Target: DUF1844 domain-containing protein from Alphaproteobacteria.

Target sequence: MIDDRSGDNTSRDEPPSAAAQEANGVAFLLASAAYLTLAGAHLRREGSDGLALMDEIENQITEALDSFAAEHASDVARPDIMLHAMRKVRALLDAGRSMAPEGRSLQ

Starting nanobody, numbered sequentially along the chain: QVQLVESGGRLVQTGGSLRLSCAASGDTLDINAMGWFRQAPGKEREFVAAIRWRGGRTYYADSVAGRFTISRDNAKNTVALQMNSLKPEDTAIYYCAATLYGVRIGDFAYWGQGTQVTVSS

Computed backbone of the complex, before any changes:
Amino acid sequence: MIDDRSGDNTSRDEPPSAAAQEANGVAFLLASAAYLTLAGAHLRREGSDGLALMDEIENQITEALDSFAAEHASDVARPDIMLHAMRKVRALLDAGRSMAPEGRSLQ
Amino acid sequence: QVQLVESGGRLVQTGGSLRLSCAASGDTLDINAMGWFRQAPGKEREFVAAIRWRGGRTYYADSVAGRFTISRDNAKNTVALQMNSLKPEDTAIYYCAATLYGVRIGDFAYWGQGTQVTVSS
């Protein structure tokens, strides 16, 4: 270990946030695929009645995000970061709603 | 940036009804919630009602619960406040407000200019 093993700056000098951000991004894509699979199955089964559950999911996710922001106001909750996160989640929820059959009993 | 325009405030008698409307324009896709606040002369602005824009959950101040109903029309980017069984203490300037996150009064960043509601005895 040639260079900086004695340094206390390992956490600051290494970009663990870059690798962690990439892993978080992949995890979000995989979780999104799982959600869309479940939403699709649900809406194929329930038809338009299934949209009421989608509304409640929206309410619960938004309340969770508000609670997270309140708990971490000094640490992570910047308005621009929270808005960006909300946009990403909302795009996923919109995609889930779009799996509802339009106008007929097709799947 | 979101712009809000209220309408519908006027003079009504005690026991009467009134419907307020608020039209939102601009970056409306980012709206988390919309609501109504009111301010009587010499008093602080107080919360009246709010609605989650996408999921529709509603919130009411205890003083108006059962008498007022908040609703939304996402296609027209409007929120309405149906006010029934009006009392003189409901007299105030009513403000439409919007937030991009949260539903506490400090979270509301966009405000209309207000519409006067006066309830006569």

All structures and binding outcomes here are computed; none is measured.

## Trial 1

Problem: What does Arg54→Glu/Tyr59→Glu/Tyr101→Arg/Gly102→Asp do to the nanobody?

Solution: Predicted binding is much weaker. In the starting design, the current lead, Arg54 in the CDR2 loop forms salt bridges with target Glu58 and Asp94, while Tyr59 and the Gly102 backbone hydrogen-bond to target Glu63 and Asp66, respectively. The new acids may repel these partners, though no reliable pose emerges.

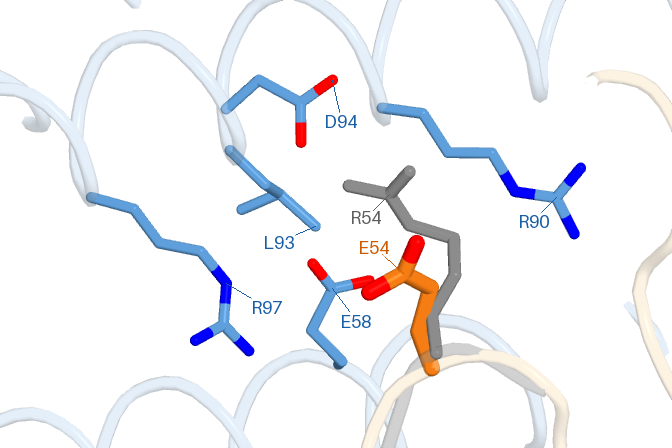
Arg54→Glu overlaid on the earlier pose, with the old side chain gray, the new one orange, and target Glu58, Arg90 and Asp94 blue. Throughout, dashed lines are the polar contacts of just the one model drawn; the text follows the consensus of the predictions, so the two can differ.

## Trial 2

Problem: How does Arg54→Phe/Gly55→Ser/Leu100→Val fare?

Solution: Computed binding goes down sharply, and the new contacts are uncertain. Phenylalanine cannot keep Arg54's salt bridges, and the shorter valine may lose Leu100's packing against target Leu83.

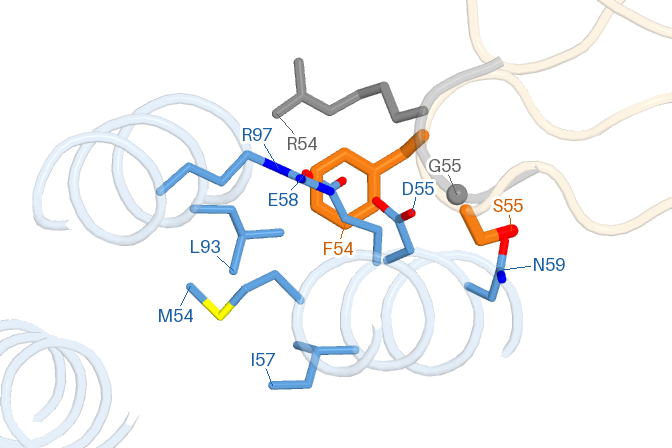
Arg54→Phe/Gly55→Ser overlaid on the earlier pose, near target Glu58 and Asn59.

## Trial 3

Problem: What follows from Arg54→Lys/Tyr59→Trp/Gly102→Leu?

Solution: Predicted affinity decreases greatly. Lysine preserves the charge, but that is not enough in this combination. Leucine may crowd the CDR3 backbone where it meets target Asp66, although the model is too uncertain to show this.

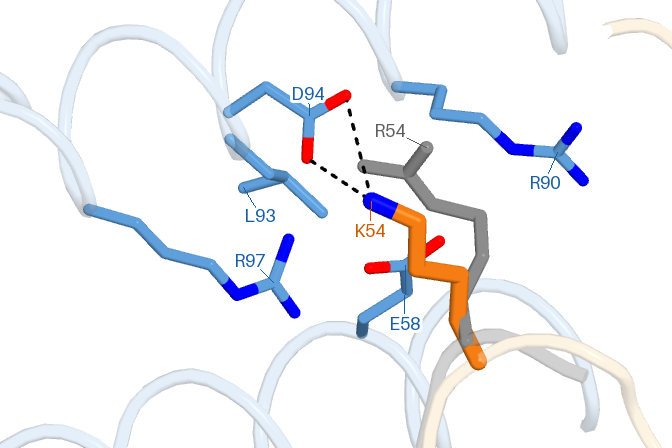
Arg54→Lys beside target Glu58, Arg90 and Asp94.

## Trial 4

Problem: What is the effect of Leu29→Ile/Ile31→Thr/Gly56→Arg/Arg57→Ser?

Solution: It is predicted to weaken binding greatly, leaving no dependable pose. The original CDR1 residues only graze target Arg90. Gly56 and Arg57 both bond to target Asn59 through the backbone, and Arg57 pairs with target Glu56 and Glu63, so the CDR2 edits seem the likelier cause.

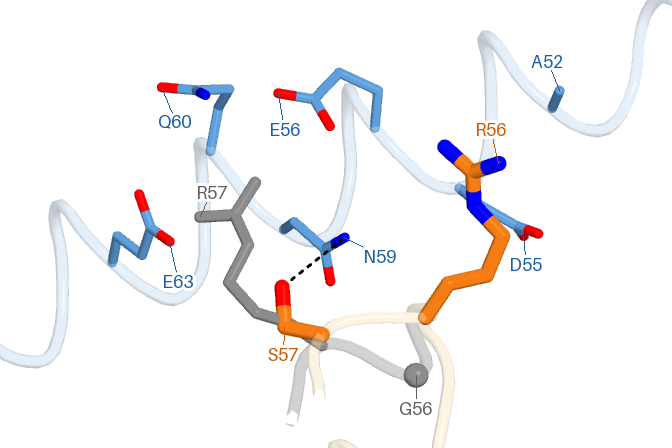
Gly56→Arg/Arg57→Ser near target Glu56, Asn59 and Glu63.

## Trial 5

Problem: How does Arg52→Tyr/Leu100→Lys/Gly102→Tyr compare with the current lead?

Solution: Predicted binding is weaker. Binder Arg52 rests against target Thr62 and forms a salt bridge with Asp66, which tyrosine cannot replace. Lysine also puts a charge where leucine meets the target's nonpolar Leu83. Either could matter, but the new arrangement is unresolved.

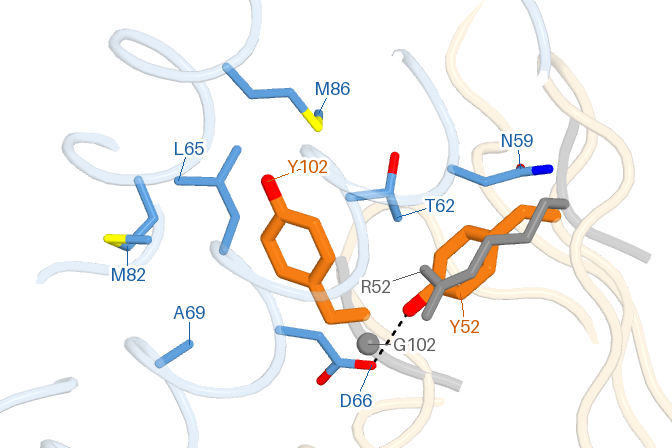
Arg52→Tyr/Gly102→Tyr near target Thr62, Asp66 and Met86.

## Trial 6

Problem: What happens with Asn32→Trp/Arg52→Thr/Tyr101→Leu, one edit in each loop?

Solution: The set is expected to reduce affinity. Threonine cannot supply Arg52's salt bridge, and tryptophan may be too bulky where Asn32 meets target Met86. Without a trustworthy pose, both explanations are tentative.

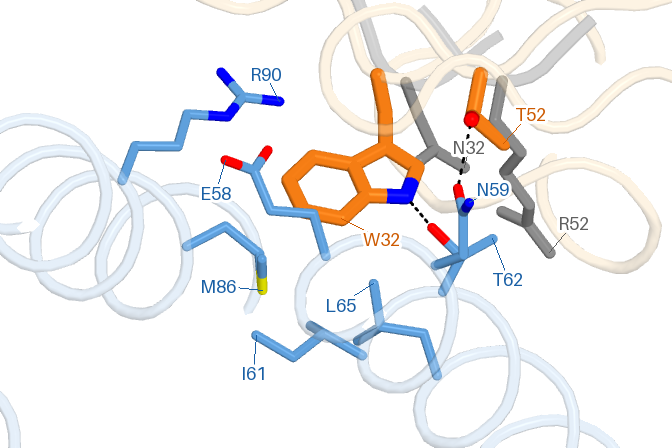
Asn32→Trp/Arg52→Thr near target Thr62, Met86 and Arg90.

## Trial 7

Problem: Does Asn32→Tyr/Arg54→Tyr/Gly55→Ser change predicted binding?

Solution: It becomes much weaker, and the nanobody cannot be placed reliably. The edits remove Arg54's charge, add bulk near target Met86, and replace a flexible glycine whose backbone bonds to target Asn59. Their effects cannot be separated here.

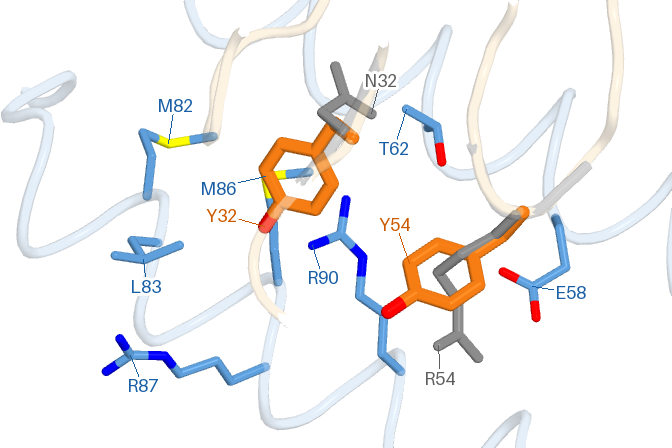
Asn32→Tyr/Arg54→Tyr overlaid on the earlier pose, near target Glu58, Met86 and Arg90.

## Trial 8

Problem: What comes of Arg52→Lys/Arg57→Gln/Tyr59→Met/Gly102→Ser?

Solution: Predicted affinity decreases steeply. All the original residues make polar contacts with the target's acidic stretch of Glu56, Glu63 and Asp66. Losing Arg57's charge and Tyr59's hydroxyl plausibly loosens that network, though the new contacts are unknown.

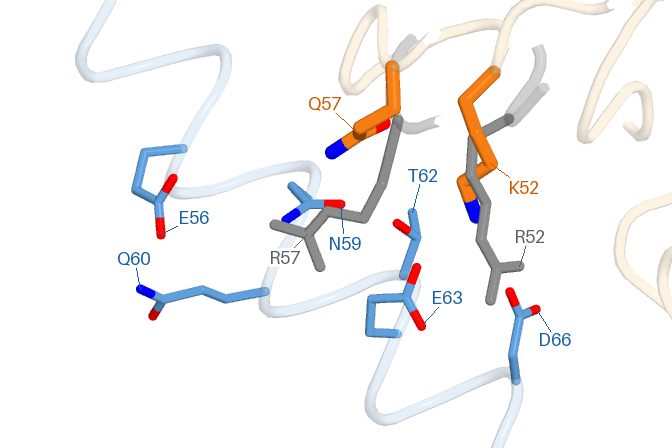
Arg52→Lys/Arg57→Gln near target Glu56, Glu63 and Asp66.

## Trial 9

Problem: How does the nanobody respond to Asp30→Trp/Ile31→Asp/Arg54→Asn/Gly55→Ala?

Solution: Computed binding goes far down, with no clear pose. Asp30's salt bridge to target Arg87 is given up along with those of Arg54, perhaps with nothing to compensate. The starting design remains the current lead.

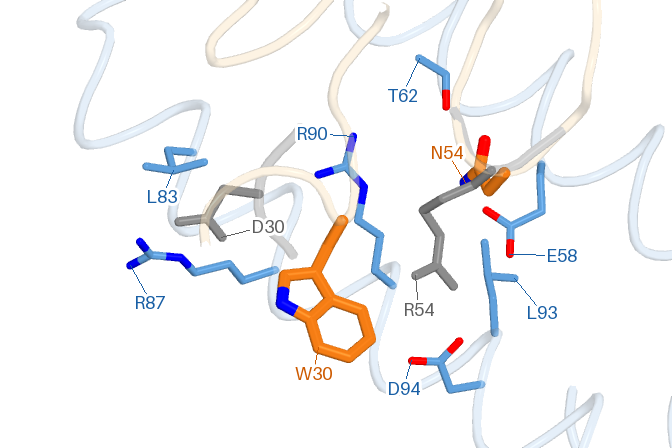
Asp30→Trp/Arg54→Asn overlaid on the earlier pose, near target Glu58, Arg87 and Asp94.

## Trial 10

Problem: What does Arg54→Tyr/Thr99→Ser/Tyr101→Ile/Ile105→Glu do?

Solution: It is predicted to strengthen binding, and all four edits enter the current lead. Tyr54 gives up arginine's salt bridges but lies against target Thr62, Arg90 and Leu93, and no longer sets a positive charge beside Arg90. Position 101 trades contact with target Pro79 for Met86, a good nonpolar match for isoleucine. Positions 99 and 105 make no lasting contact before or after.

Elsewhere, binder Arg52, Gly55 and Leu100 gain hydrogen bonds to target Thr62, Glu58 and Arg90, respectively, while binder Asn32 leaves target Met86. No edit can be credited alone, and since Tyr54 also appears in trial 7, the accompanying edits evidently matter.

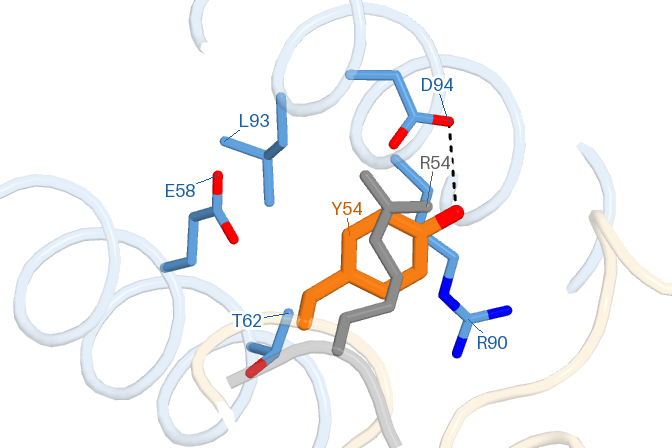
Arg54→Tyr among target Thr62, Arg90 and Leu93.

## Trial 11

Problem: How does Arg52→Gln/Tyr54→Val/Ile101→Ala/Gly102→Leu fare against the current lead?

Solution: Predicted binding is far weaker, and the pose is doubtful. The smaller residues at 54 and 101 probably lose packing against target Leu93 and Met86. Neutral glutamine also cannot keep the salt bridges Arg52 now makes with target Glu63 and Asp66.

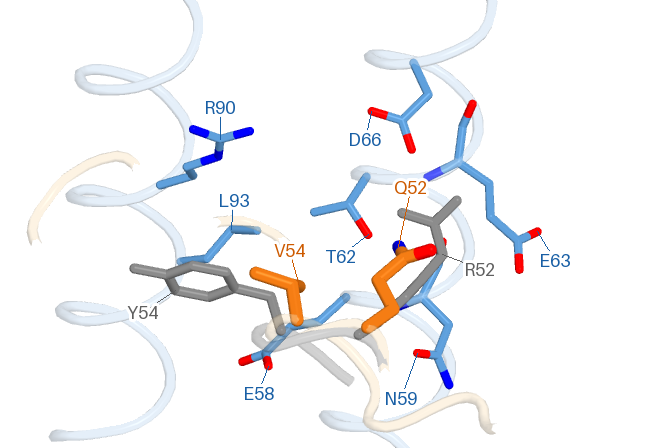
Arg52→Gln/Tyr54→Val overlaid on the earlier pose, near target Glu63, Asp66 and Leu93.

## Trial 12

Problem: What results from Arg52→His/Gly55→Leu/Tyr59→Gln/Val103→Tyr?

Solution: These edits are expected to reduce affinity greatly. Tyr59 and Val103 only brush the target in the current lead. Suspicion therefore falls on losing Arg52's charge and crowding the Gly55 backbone, which bonds to target Glu58 and Asn59. No reliable pose confirms this.

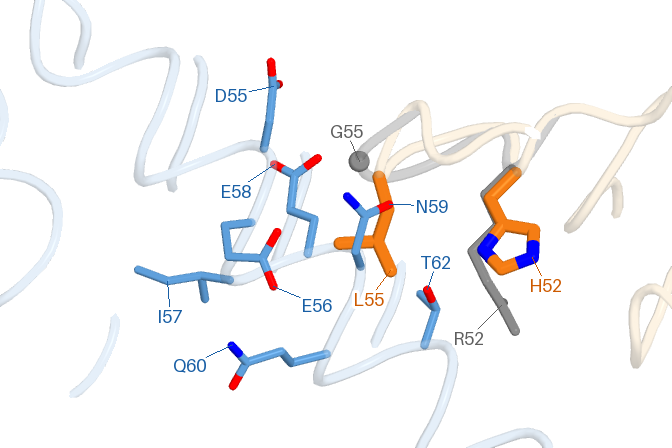
Arg52→His/Gly55→Leu overlaid on the earlier pose, near target Glu58, Asn59 and Thr62.

## Trial 13

Problem: What happens with Asp30→Tyr/Met34→Val/Arg104→Lys?

Solution: Predicted affinity increases, and this variant becomes the current lead. In CDR1, Tyr30 replaces a salt bridge to target Arg87 with packing across Leu83, His84 and Arg87 and a hydrogen bond to His84. Its backbone bond to target Arg90 persists.

Binder Asp27 takes over the Arg87 salt bridge and Leu29 settles against the same residue, while Asn32 loses a hydrogen bond to target Arg90. Positions 34 and 104 have no steady target contact before or after, so Tyr30 is the likeliest contributor, though it is not tested alone.

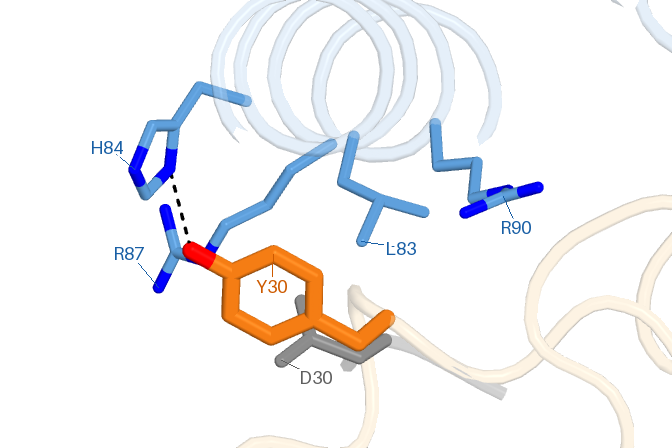
Asp30→Tyr beside target Leu83, His84, Arg87 and Arg90.

## Trial 14

Problem: What is the effect of Asn32→Ser/Tyr54→Asn/Leu100→Phe?

Solution: Computed binding goes down sharply, and the pose shifts. In the current lead, Tyr54 packs broadly and hydrogen-bonds to target Asp94, whereas Asn54 holds no steady contact. Position 32 swaps a hydrogen bond to target Asp66 for contact with Arg90. Phe100 meets target Met86, Arg87 and Arg90 instead of Leu83, which apparently does not offset the losses.

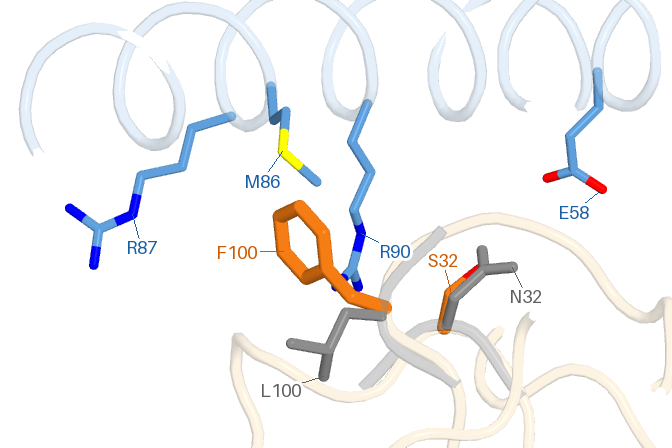
Asn32→Ser/Leu100→Phe near target Met86, Arg87 and Arg90, with the old binder overlaid on the new pose.

## Trial 15

Problem: How does Tyr30→Phe/Tyr54→Asn/Arg57→Phe compare?

Solution: Predicted binding is much weaker, with no convincing placement. Phe30 lacks a hydroxyl to offer target His84, Asn54 has no ring to pack, and Phe57 has no charge to pair with target Glu63. Each loss may contribute.

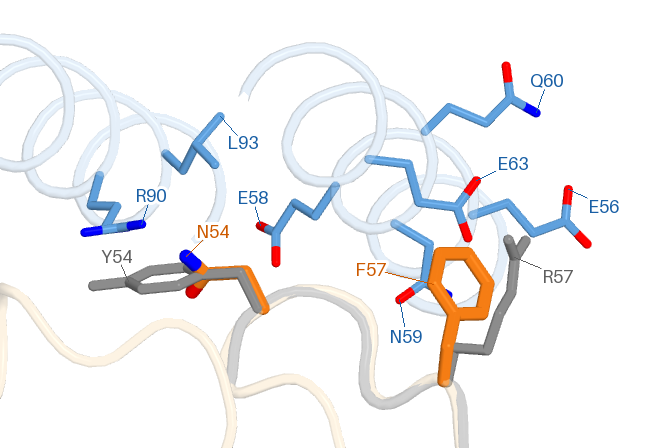
Tyr54→Asn/Arg57→Phe overlaid on the earlier pose, near target Asn59, Glu63 and Leu93.

## Trial 16

Problem: What follows from Tyr30→Asn/Tyr54→Gly/Gly56→Leu/Leu100→Ile?

Solution: The combination is predicted to weaken binding greatly. Gly54 only skims the target, and Leu56 loses the backbone bond to target Asn59. Asn30 bonds to target Arg87 but leaves His84, and binder Asp27 loses its salt bridge. Ile100 still meets target Leu83 but no longer bonds to Arg90. Removing both aromatic rings plausibly explains much of the decline.

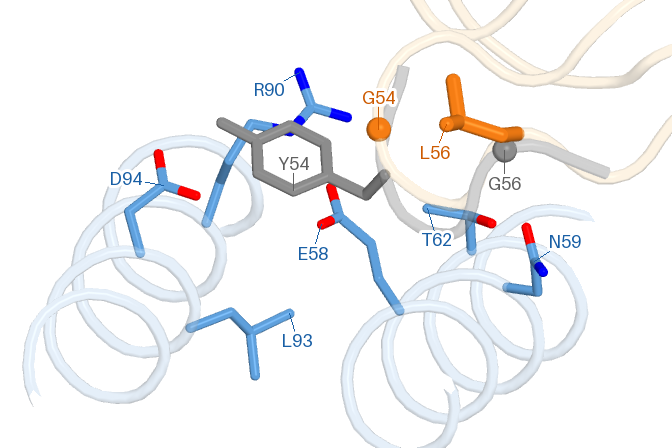
Tyr54→Gly/Gly56→Leu near target Glu58, Asn59 and Arg90.

## What the predictions favor

The best design comes from trial 13 and carries Asp30→Tyr/Met34→Val/Arg54→Tyr/Thr99→Ser/Tyr101→Ile/Arg104→Lys/Ile105→Glu. Its predicted binding is much stronger than the starting design's, and its interface is modelled with moderate confidence.

Final sequence: QVQLVESGGRLVQTGGSLRLSCAASGDTLYINAVGWFRQAPGKEREFVAAIRWYGGRTYYADSVAGRFTISRDNAKNTVALQMNSLKPEDTAIYYCAASLIGVKEGDFAYWGQGTQVTVSS

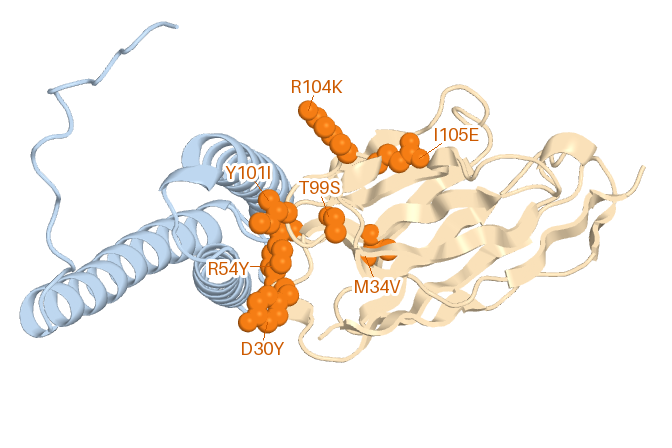
The final complex, with the target pale blue, the binder pale orange and the changed side chains as orange spheres.

Against the acidic side of this helical site, the predictions favor binder Arg52 and Arg57 for target Glu63 and Asp66. They also favor glycines at 55, 56 and 102, whose backbones bond to target Glu58, Asn59 and Asp66.

Where the target mixes nonpolar and basic residues, from Leu83 to Leu93, they favor binder tyrosines at 30 and 54 that both pack and hydrogen-bond. Aliphatic side chains at binder positions 29, 100 and 101 add packing, and Asp27 pairs with target Arg87.

The predictions disfavor combinations that replace Arg52 or Arg57, enlarge those glycines, put a small residue at 54, or set acids against the acidic patch. Because every trial combines edits, these preferences for individual positions remain inferences.